# Substitution trials in a minibinder against ribosomal RNA small subunit methyltransferase G

The target is ribosomal RNA small subunit methyltransferase G from Psychromonas ingrahamii.

Target sequence: MSLLENLQKLIDQTSLEVTDQQKQQLVQLVELLNKWNKAYNLTSVRDPEQMLVKHIMDSIVVSPYLIGERFIDVGTGPGLPGLPLAILNPDKQFVLLDSLGKRLRFIRQALLELGLKNVTAVQSRVEEYQPEHKFDVVLSRAFASLHDMLYWCKHLPHEEGHFLALKGQFPAQEIKELDKEFEFVESISLQVPTLEGERCLVKIKRI

Starting binder sequence: MATFEEYFEDFVDVAEVLAEELRAARDSGEIDPKEALYALFPDPYVPTPEERAAADAYLDRFLAQ

A model of the two together, with the target as the first chain:
Amino acid sequence: MSLLENLQKLIDQTSLEVTDQQKQQLVQLVELLNKWNKAYNLTSVRDPEQMLVKHIMDSIVVSPYLIGERFIDVGTGPGLPGLPLAILNPDKQFVLLDSLGKRLRFIRQALLELGLKNVTAVQSRVEEYQPEHKFDVVLSRAFASLHDMLYWCKHLPHEEGHFLALKGQFPAQEIKELDKEFEFVESISLQVPTLEGERCLVKIKRI
Amino acid sequence: MATFEEYFEDFVDVAEVLAEELRAARDSGEIDPKEALYALFPDPYVPTPEERAAADAYLDRFLAQ
Repeated sequence: MSLLENLQKLIDQTSLEVTDQQKQQLVQLVELLNKWNKAYNLTSVRDPEQMLVKHIMDSIVVSPYLIGERFIDVGTGPGLPGLPLAILNPDKQFVLLDSLGKRLRFIRQALLELGLKNVTAVQSRVEEYQPEHKFDVVLSRAFASLHDMLYWCKHLPHEEGHFLALKGQFPAQEIKELDKEFEFVESISLQVPTLEGERCLVKIKRI
Repeated sequence: MATFEEYFEDFVDVAEVLAEELRAARDSGEIDPKEALYALFPDPYVPTPEERAAADAYLDRFLAQ
């Protein structure tokens, strides 16, 4: 069974609406990850069919909860979740930020081959990055804790913006310990087809 | 990248990953394969003229195959 057929079966288990072109772009992203991973070790997931679940589906289930126009994926790695989300949301703007050159080289080539026009790849440490325009949403799964994410990223959203932390288990203790300048808004339970274990989004805003 | 050795190792790795694309660019004549590869290596490392010449020499041999 092809990667495209497998992807379709996974998408059919969700309420996501994904066009044929977007499915082809997602499959092409998996093929690019697999190709580059041989030299660059971009991901520990070595099976392209597992990349559909652990990278593609794990990313795109976030798409319905993206509110706003300008997004940053901090610590994006090889462009996850940023590239899959940008594929599904061509009318939204994404900045993909990581400090490692190898990761940015992959992302830049992927943008070219996928024909994506709504993504900007930035090589920078987050504390050194001063965007010309602040963001509606700051996305990340790269931080060990909510405290670290908020500490390093608090200059990125505009006044009405917010943070979306991609977490496995709901981080109840970390939420109780939020700095007084931040407010927990909600958490959203995510269901990733075939993937066992918990996934959630934690929405936090600055007061 | 701290050094030219690190830059060049990465440069060679990327050329090998993109071998088919670089050869297609050479054969079409529409895109300079050297410029296509260098475009993936913007700041912060800026090679000296001698280092650039070493990278060009590698690509010349690579593309001749």

All structures and binding effects described here are computed, and none is measured.

Trial 1. The starting binder, the first incumbent, receives p.Ala2Glu and p.Pro42Leu, both in loops. Ala2 has no stable target contact, while Pro42 rests against target Arg108. Predicted affinity is essentially unchanged, and neither substitution is kept. Glu2 forms a salt bridge with target Arg105 and binder Leu40 and Pro44 gain contacts, but Leu42 leaves the interface, so gains and losses may cancel.

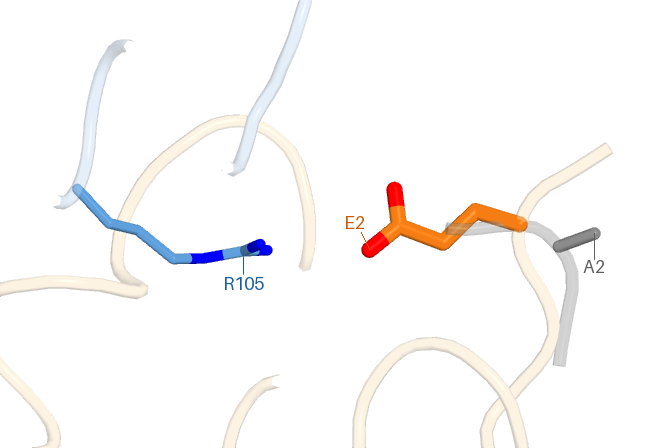
Binder p.Ala2Glu beside target Arg105, with the old side chain in gray, the new one in orange and target residues in blue. The close-ups each come from a single predicted structure, whose polar contacts are dashed; some don't hold up in repeat predictions, and the text doesn't count them.

Trial 2. Substitution p.Met1Asp alters the free N-terminus, and p.Phe41Gln replaces a helix 2 ring lying against target Arg105. The variant ranks lower. It cannot be placed reliably on the target, possibly because glutamine lacks the broad, flat face that suits packing against arginine.

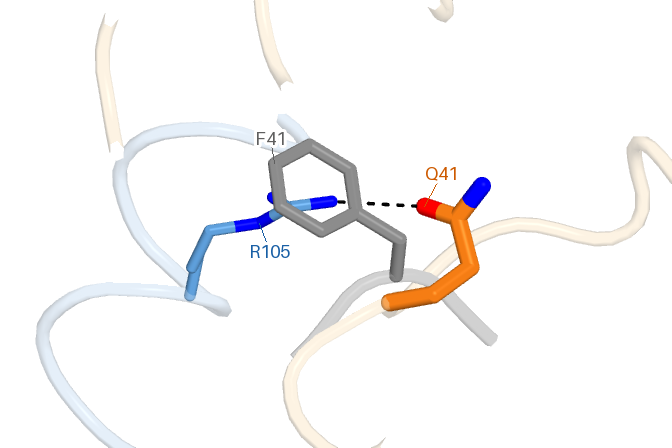
Binder p.Phe41Gln with target Arg105.

Trial 3. Here p.Ala36Tyr in helix 2 joins p.Ala2Glu and p.Pro42Leu. Neither alanine engages the target, while Pro42 contacts target Arg108. Predicted affinity increases greatly, and the variant becomes the incumbent. Tyr36 hydrogen-bonds to target Gln109 and Glu113 and packs against target Gln109 and Leu112. Because the other two substitutions are neutral together in trial 1, the gain points to tyrosine, whose ring and hydroxyl probably reach a mixed polar and nonpolar patch that alanine cannot.

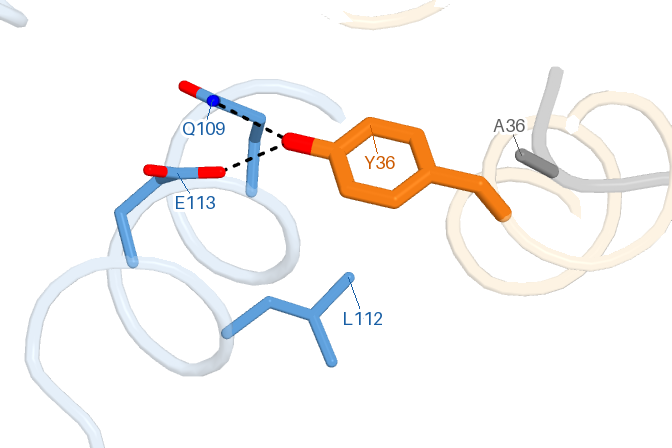
Binder p.Ala36Tyr with target Gln109, Leu112 and Glu113.

Trial 4. Helix 1 receives p.Asp13Arg and p.Ala19Ser. Asp13 lies against target Tyr40, and Ala19 has no lasting contact. The pair is expected to enhance affinity and is carried forward. Arg13 keeps that packing and adds a hydrogen bond to the backbone of target Ala39. Ser19 remains unengaged, so arginine's longer reach is the likelier cause, although it is not tested alone.

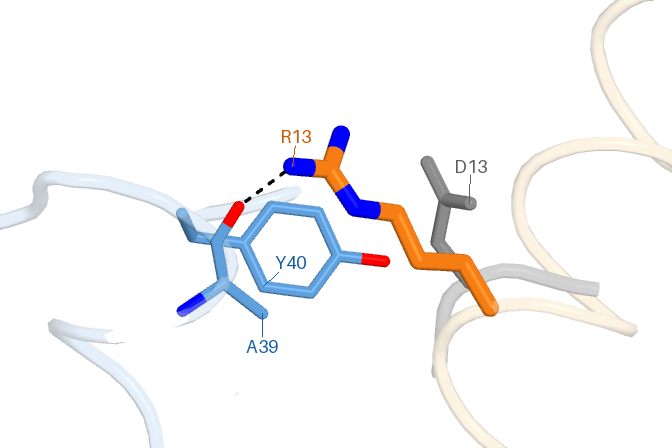
Binder p.Asp13Arg with target Ala39 and Tyr40.

Trial 5. The substitutions are p.Glu21Trp, p.Tyr36Leu and p.Pro44Leu. Glu21 in helix 1 forms a salt bridge with target Lys35, Tyr36 bonds to target Gln109 and Glu113, and loop residue Pro44 grazes target Gln123. The variant ranks far lower. No dependable binding geometry emerges, plausibly because tryptophan cannot replace the charge and leucine cannot replace the hydrogen bonds.

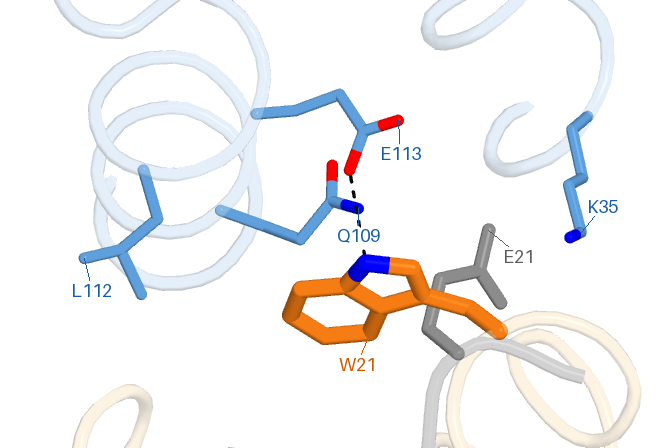
Binder p.Glu21Trp with target Lys35, Gln109, Leu112 and Glu113.

Trial 6. This trial combines p.Glu16Lys in helix 1, p.Asp43Gly in the loop and p.Ala55Leu in helix 3. Only Asp43 engages the target, through salt bridges to its Arg105 and Arg108. The variant outperforms the incumbent in silico and replaces it. Gly43 merely brushes target Gln123, while binder Glu2 now pairs with target Arg105. These contacts do not readily explain the gain, and no single substitution can be credited.

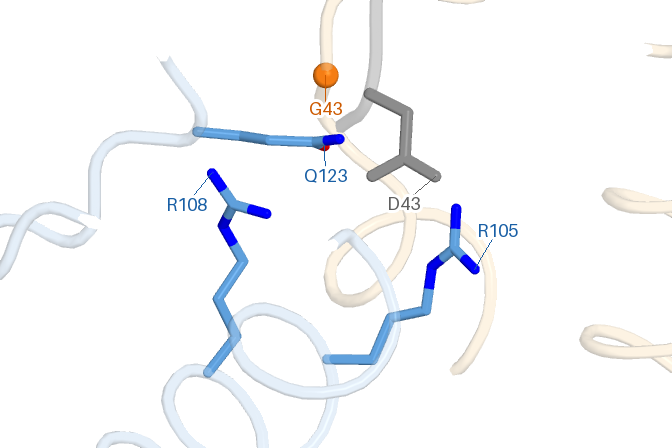
Binder p.Asp43Gly with target Arg105, Arg108 and Gln123.

Trial 7. The binder receives p.Leu18His, p.Tyr36Phe and p.Leu40Glu. Leu18 in helix 1 contacts target Trp36 and Gln109, Leu40 in helix 2 contacts target Arg108 and Gln109, and binder Tyr36 bonds to target Gln109 and Glu113. Predicted affinity decreases sharply. The modelled placement is uncertain, but making two packing residues polar while removing the tyrosine hydroxyl probably undermines the region around target Gln109.

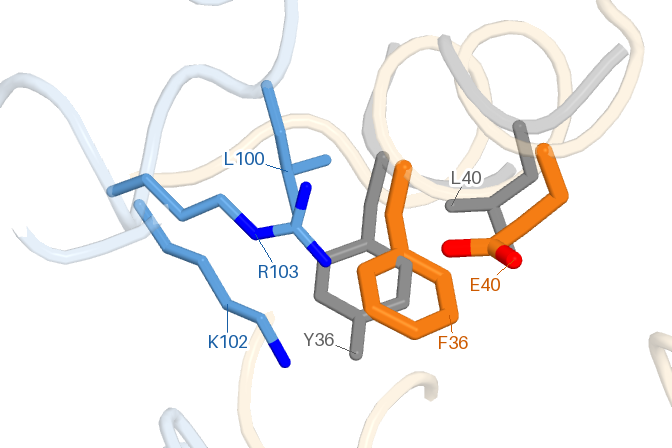
Binder p.Tyr36Phe and p.Leu40Glu with target Leu100, Lys102 and Arg103, the incumbent superposed on the new pose.

Trial 8. Substitutions p.Glu2Arg, p.Val14Ala and p.Leu42Ser come together. Glu2 pairs with target Arg105, Val14 in helix 1 sits against target Trp36 and Tyr40, and Leu42 makes a backbone hydrogen bond to target Arg108. The set is expected to reduce affinity substantially. The complex is poorly defined; charge repulsion and reduced cover of the two aromatic rings are both possible causes.

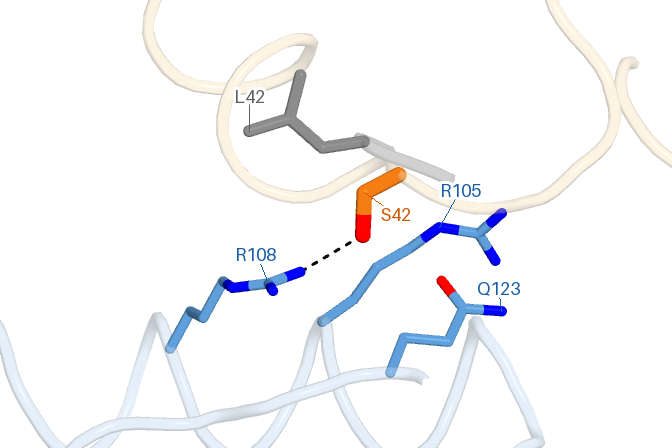
Binder p.Leu42Ser with target Arg105, Arg108 and Gln123, the incumbent superposed on the new pose.

Trial 9. Three leucines change through p.Leu18His, p.Leu40Arg and p.Leu42Arg. The first contacts target Trp36 and Gln109, and the others both meet target Arg108. The variant underperforms heavily in silico. It has no reliable docking position, perhaps because it gives up nonpolar packing and brings positive charges toward an arginine-rich surface.

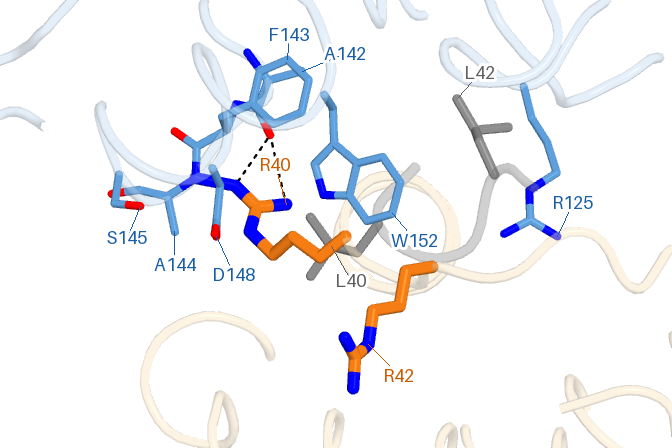
Binder p.Leu40Arg and p.Leu42Arg with target Arg125, Phe143, Asp148 and Trp152, the incumbent superposed on the new pose.

Trial 10. The variant carries p.Glu2Arg, p.Arg13Asp and p.Leu40Asn. Glu2 pairs with target Arg105, binder Arg13 lies on target Ala39 and Tyr40 near target Lys102, and binder Leu40 contacts target Arg108 and Gln109. It ranks far below the incumbent. Its contacts cannot be assigned, but any relief of repulsion near target Lys102 seems outweighed by the loss of packing and charge pairing.

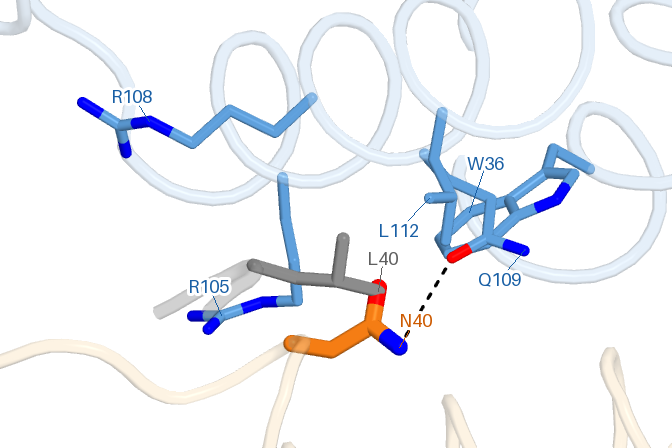
Binder p.Leu40Asn with target Trp36, Arg105, Arg108, Gln109 and Leu112.

Trial 11. Substitutions p.Glu2Ser, p.Tyr36Ala and p.Leu42Ser replace, respectively, the partners of target Arg105, of target Gln109, Leu112 and Glu113, and of target Arg108. A large decrease in predicted affinity follows. Ser42 keeps the backbone hydrogen bond and adds another to target Arg108, but Ser2 and Ala36 lose touch with the target. Given trial 3, the missing tyrosine is probably the main cost.

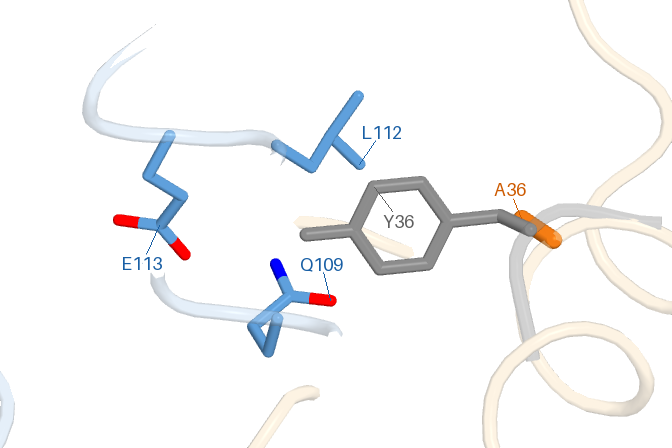
Binder p.Tyr36Ala with target Gln109, Leu112 and Glu113.

Trial 12. The pair p.Leu18Thr and p.Phe41Trp alters the leucine against target Trp36 and Gln109 and the ring against target Arg105. The variant ranks about level, so the incumbent stays. Both new residues keep those partners, suggesting tolerance for threonine and for a larger aromatic ring. Elsewhere, binder Asp10 and Glu21 gain contacts while binder Glu2, Leu42 and Pro44 lose theirs.

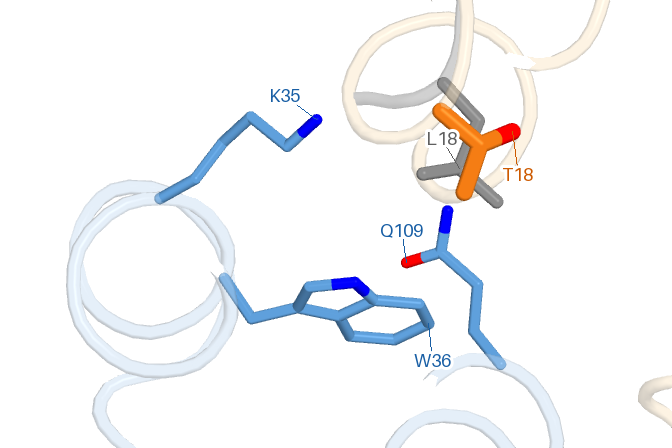
Binder p.Leu18Thr with target Lys35, Trp36 and Gln109.

Trial 13. This variant combines p.Glu21Asp, p.Tyr36Phe and p.Ala64Asp. Glu21 pairs with target Lys35, Tyr36 engages target Gln109, Leu112 and Glu113, and Ala64 in helix 3 has no stable contact. Predicted affinity decreases markedly. Asp21 preserves the salt bridge and Asp64 stays unengaged, whereas Phe36 loses the tyrosine's contacts. The hydroxyl therefore appears to hold the ring in place, although this trial does not isolate it.

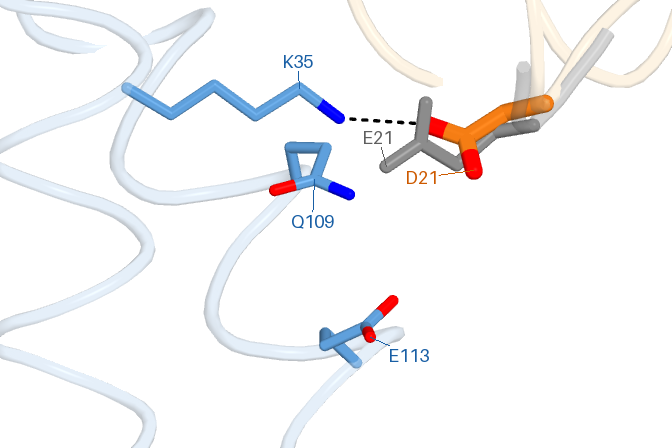
Binder p.Glu21Asp with target Lys35, Gln109 and Glu113.

Trial 14. Substitutions p.Tyr7Gln in helix 1 and p.Ala39Asp in helix 2 affect residues that only skim target Arg105 and Arg108, respectively. The variant underperforms in silico. Both contacts remain marginal, and Asp39 forms no salt bridge despite its complementary charge. The contacts leave the decline unexplained.

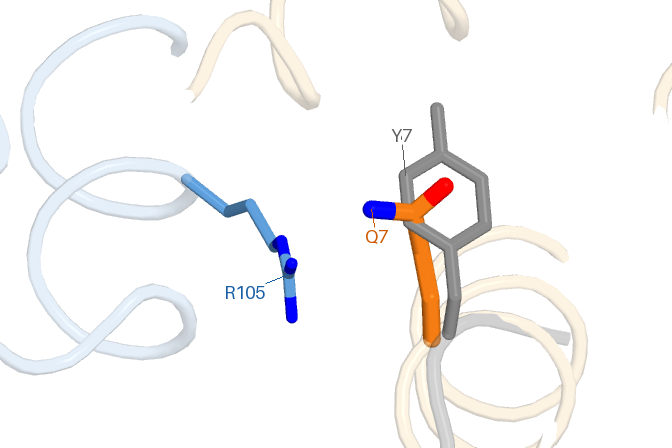
Binder p.Tyr7Gln with target Arg105.

Trial 15. The binder receives p.Ala39Arg and p.Leu42Gly. Its Ala39 lightly touches target Arg108, to which Leu42 makes a backbone hydrogen bond. The pair is expected to reduce affinity. Arg39 settles against target Leu112, binder Tyr36 loses that contact, and Gly42 only grazes target Arg108. Arginine may compete with the tyrosine, and glycine may loosen the loop.

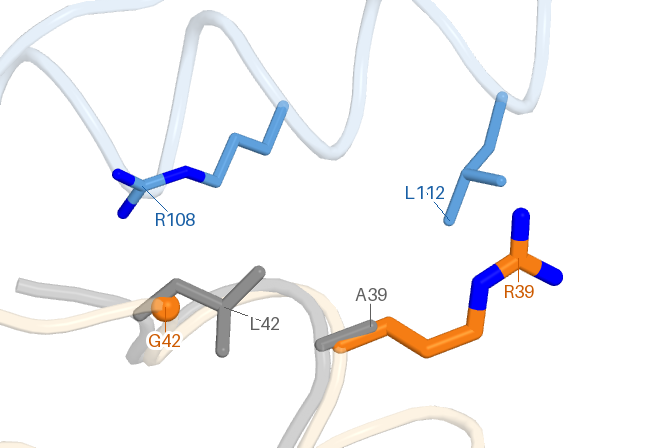
Binder p.Ala39Arg and p.Leu42Gly with target Arg108 and Leu112.

Trial 16. Here p.Glu2Arg reverses the charge paired with target Arg105, and p.Leu18His replaces the leucine on target Trp36 and Gln109. The design ranks much lower. No trustworthy arrangement is found, which could reflect repulsion between arginines, a poor fit of the polar histidine ring, or both.

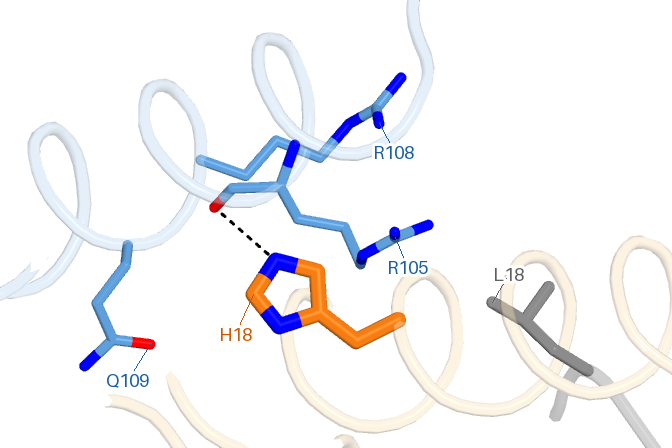
Binder p.Leu18His with target Arg105, Arg108 and Gln109, the incumbent superposed on the new pose.

Trial 17. Neighbors in helix 2 change through p.Leu40Tyr and p.Phe41Gln. Leu40 rests on target Arg108 and Gln109, and binder Phe41 on target Arg105. Predicted affinity decreases steeply. The binding mode is unresolved, as with Gln41 in trial 2, and the bulkier tyrosine may also fit poorly in the leucine's place.

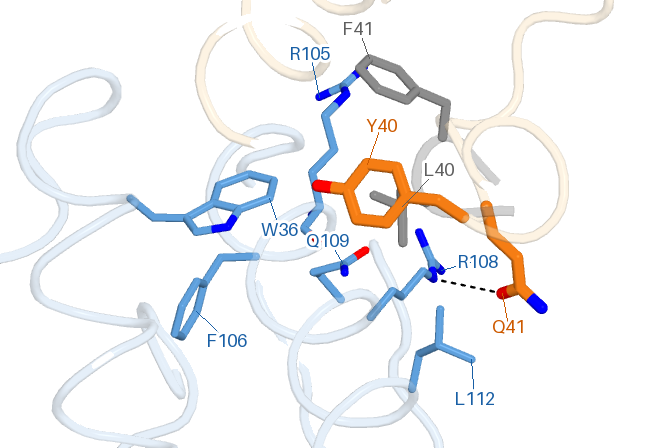
Binder p.Leu40Tyr and p.Phe41Gln with target Trp36, Arg105, Phe106, Arg108, Gln109 and Leu112.

The best design overall is the incumbent from trial 6, carrying p.Ala2Glu, p.Asp13Arg, p.Glu16Lys, p.Ala19Ser, p.Ala36Tyr, p.Pro42Leu, p.Asp43Gly and p.Ala55Leu. It ranks far higher than the start, and its interface is predicted with moderate confidence.

Final binder sequence: METFEEYFEDFVRVAKVLSEELRAARDSGEIDPKEYLYALFLGPYVPTPEERAALDAYLDRFLAQ

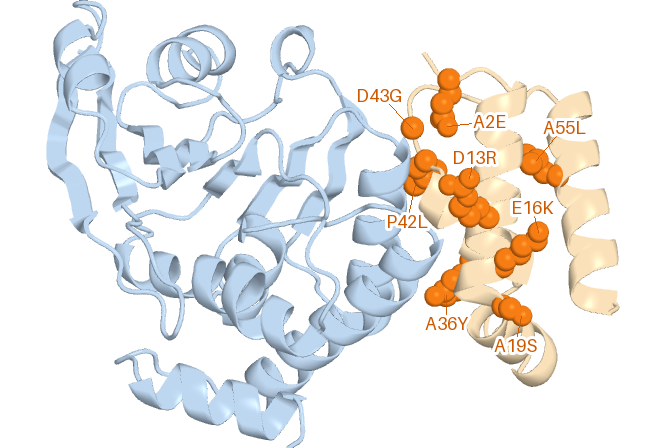
The final complex, with the target in pale blue, the binder in pale orange and side chains that differ from the start as orange spheres.

The predictions most clearly favor tyrosine at binder position 36, hydrogen-bonding to target Gln109 and Glu113 and packing against target Leu112. Variants that replace it with alanine, leucine or phenylalanine all rank far lower. Further along helix 2, they favor leucine at position 40 against target Arg108 and Gln109, and an aromatic ring at position 41 against target Arg105.

On helix 1, the favored design covers target Trp36 with nonpolar Val14, Val17 and Leu18, although threonine appears tolerated at position 18, and its Arg13 reaches target Ala39 and Tyr40. Acidic binder residues meet the surrounding positive charges: Glu2 and Asp10 pair with target Arg105, and Glu21 with target Lys35. Not every salt bridge appears necessary, since the best design lacks those of binder Asp43.

The predictions disfavor binders with arginine at position 2, histidine at 18, glutamine at 41, or polar and charged residues at 40. Each of these appears only alongside other substitutions, so its individual cost remains an inference.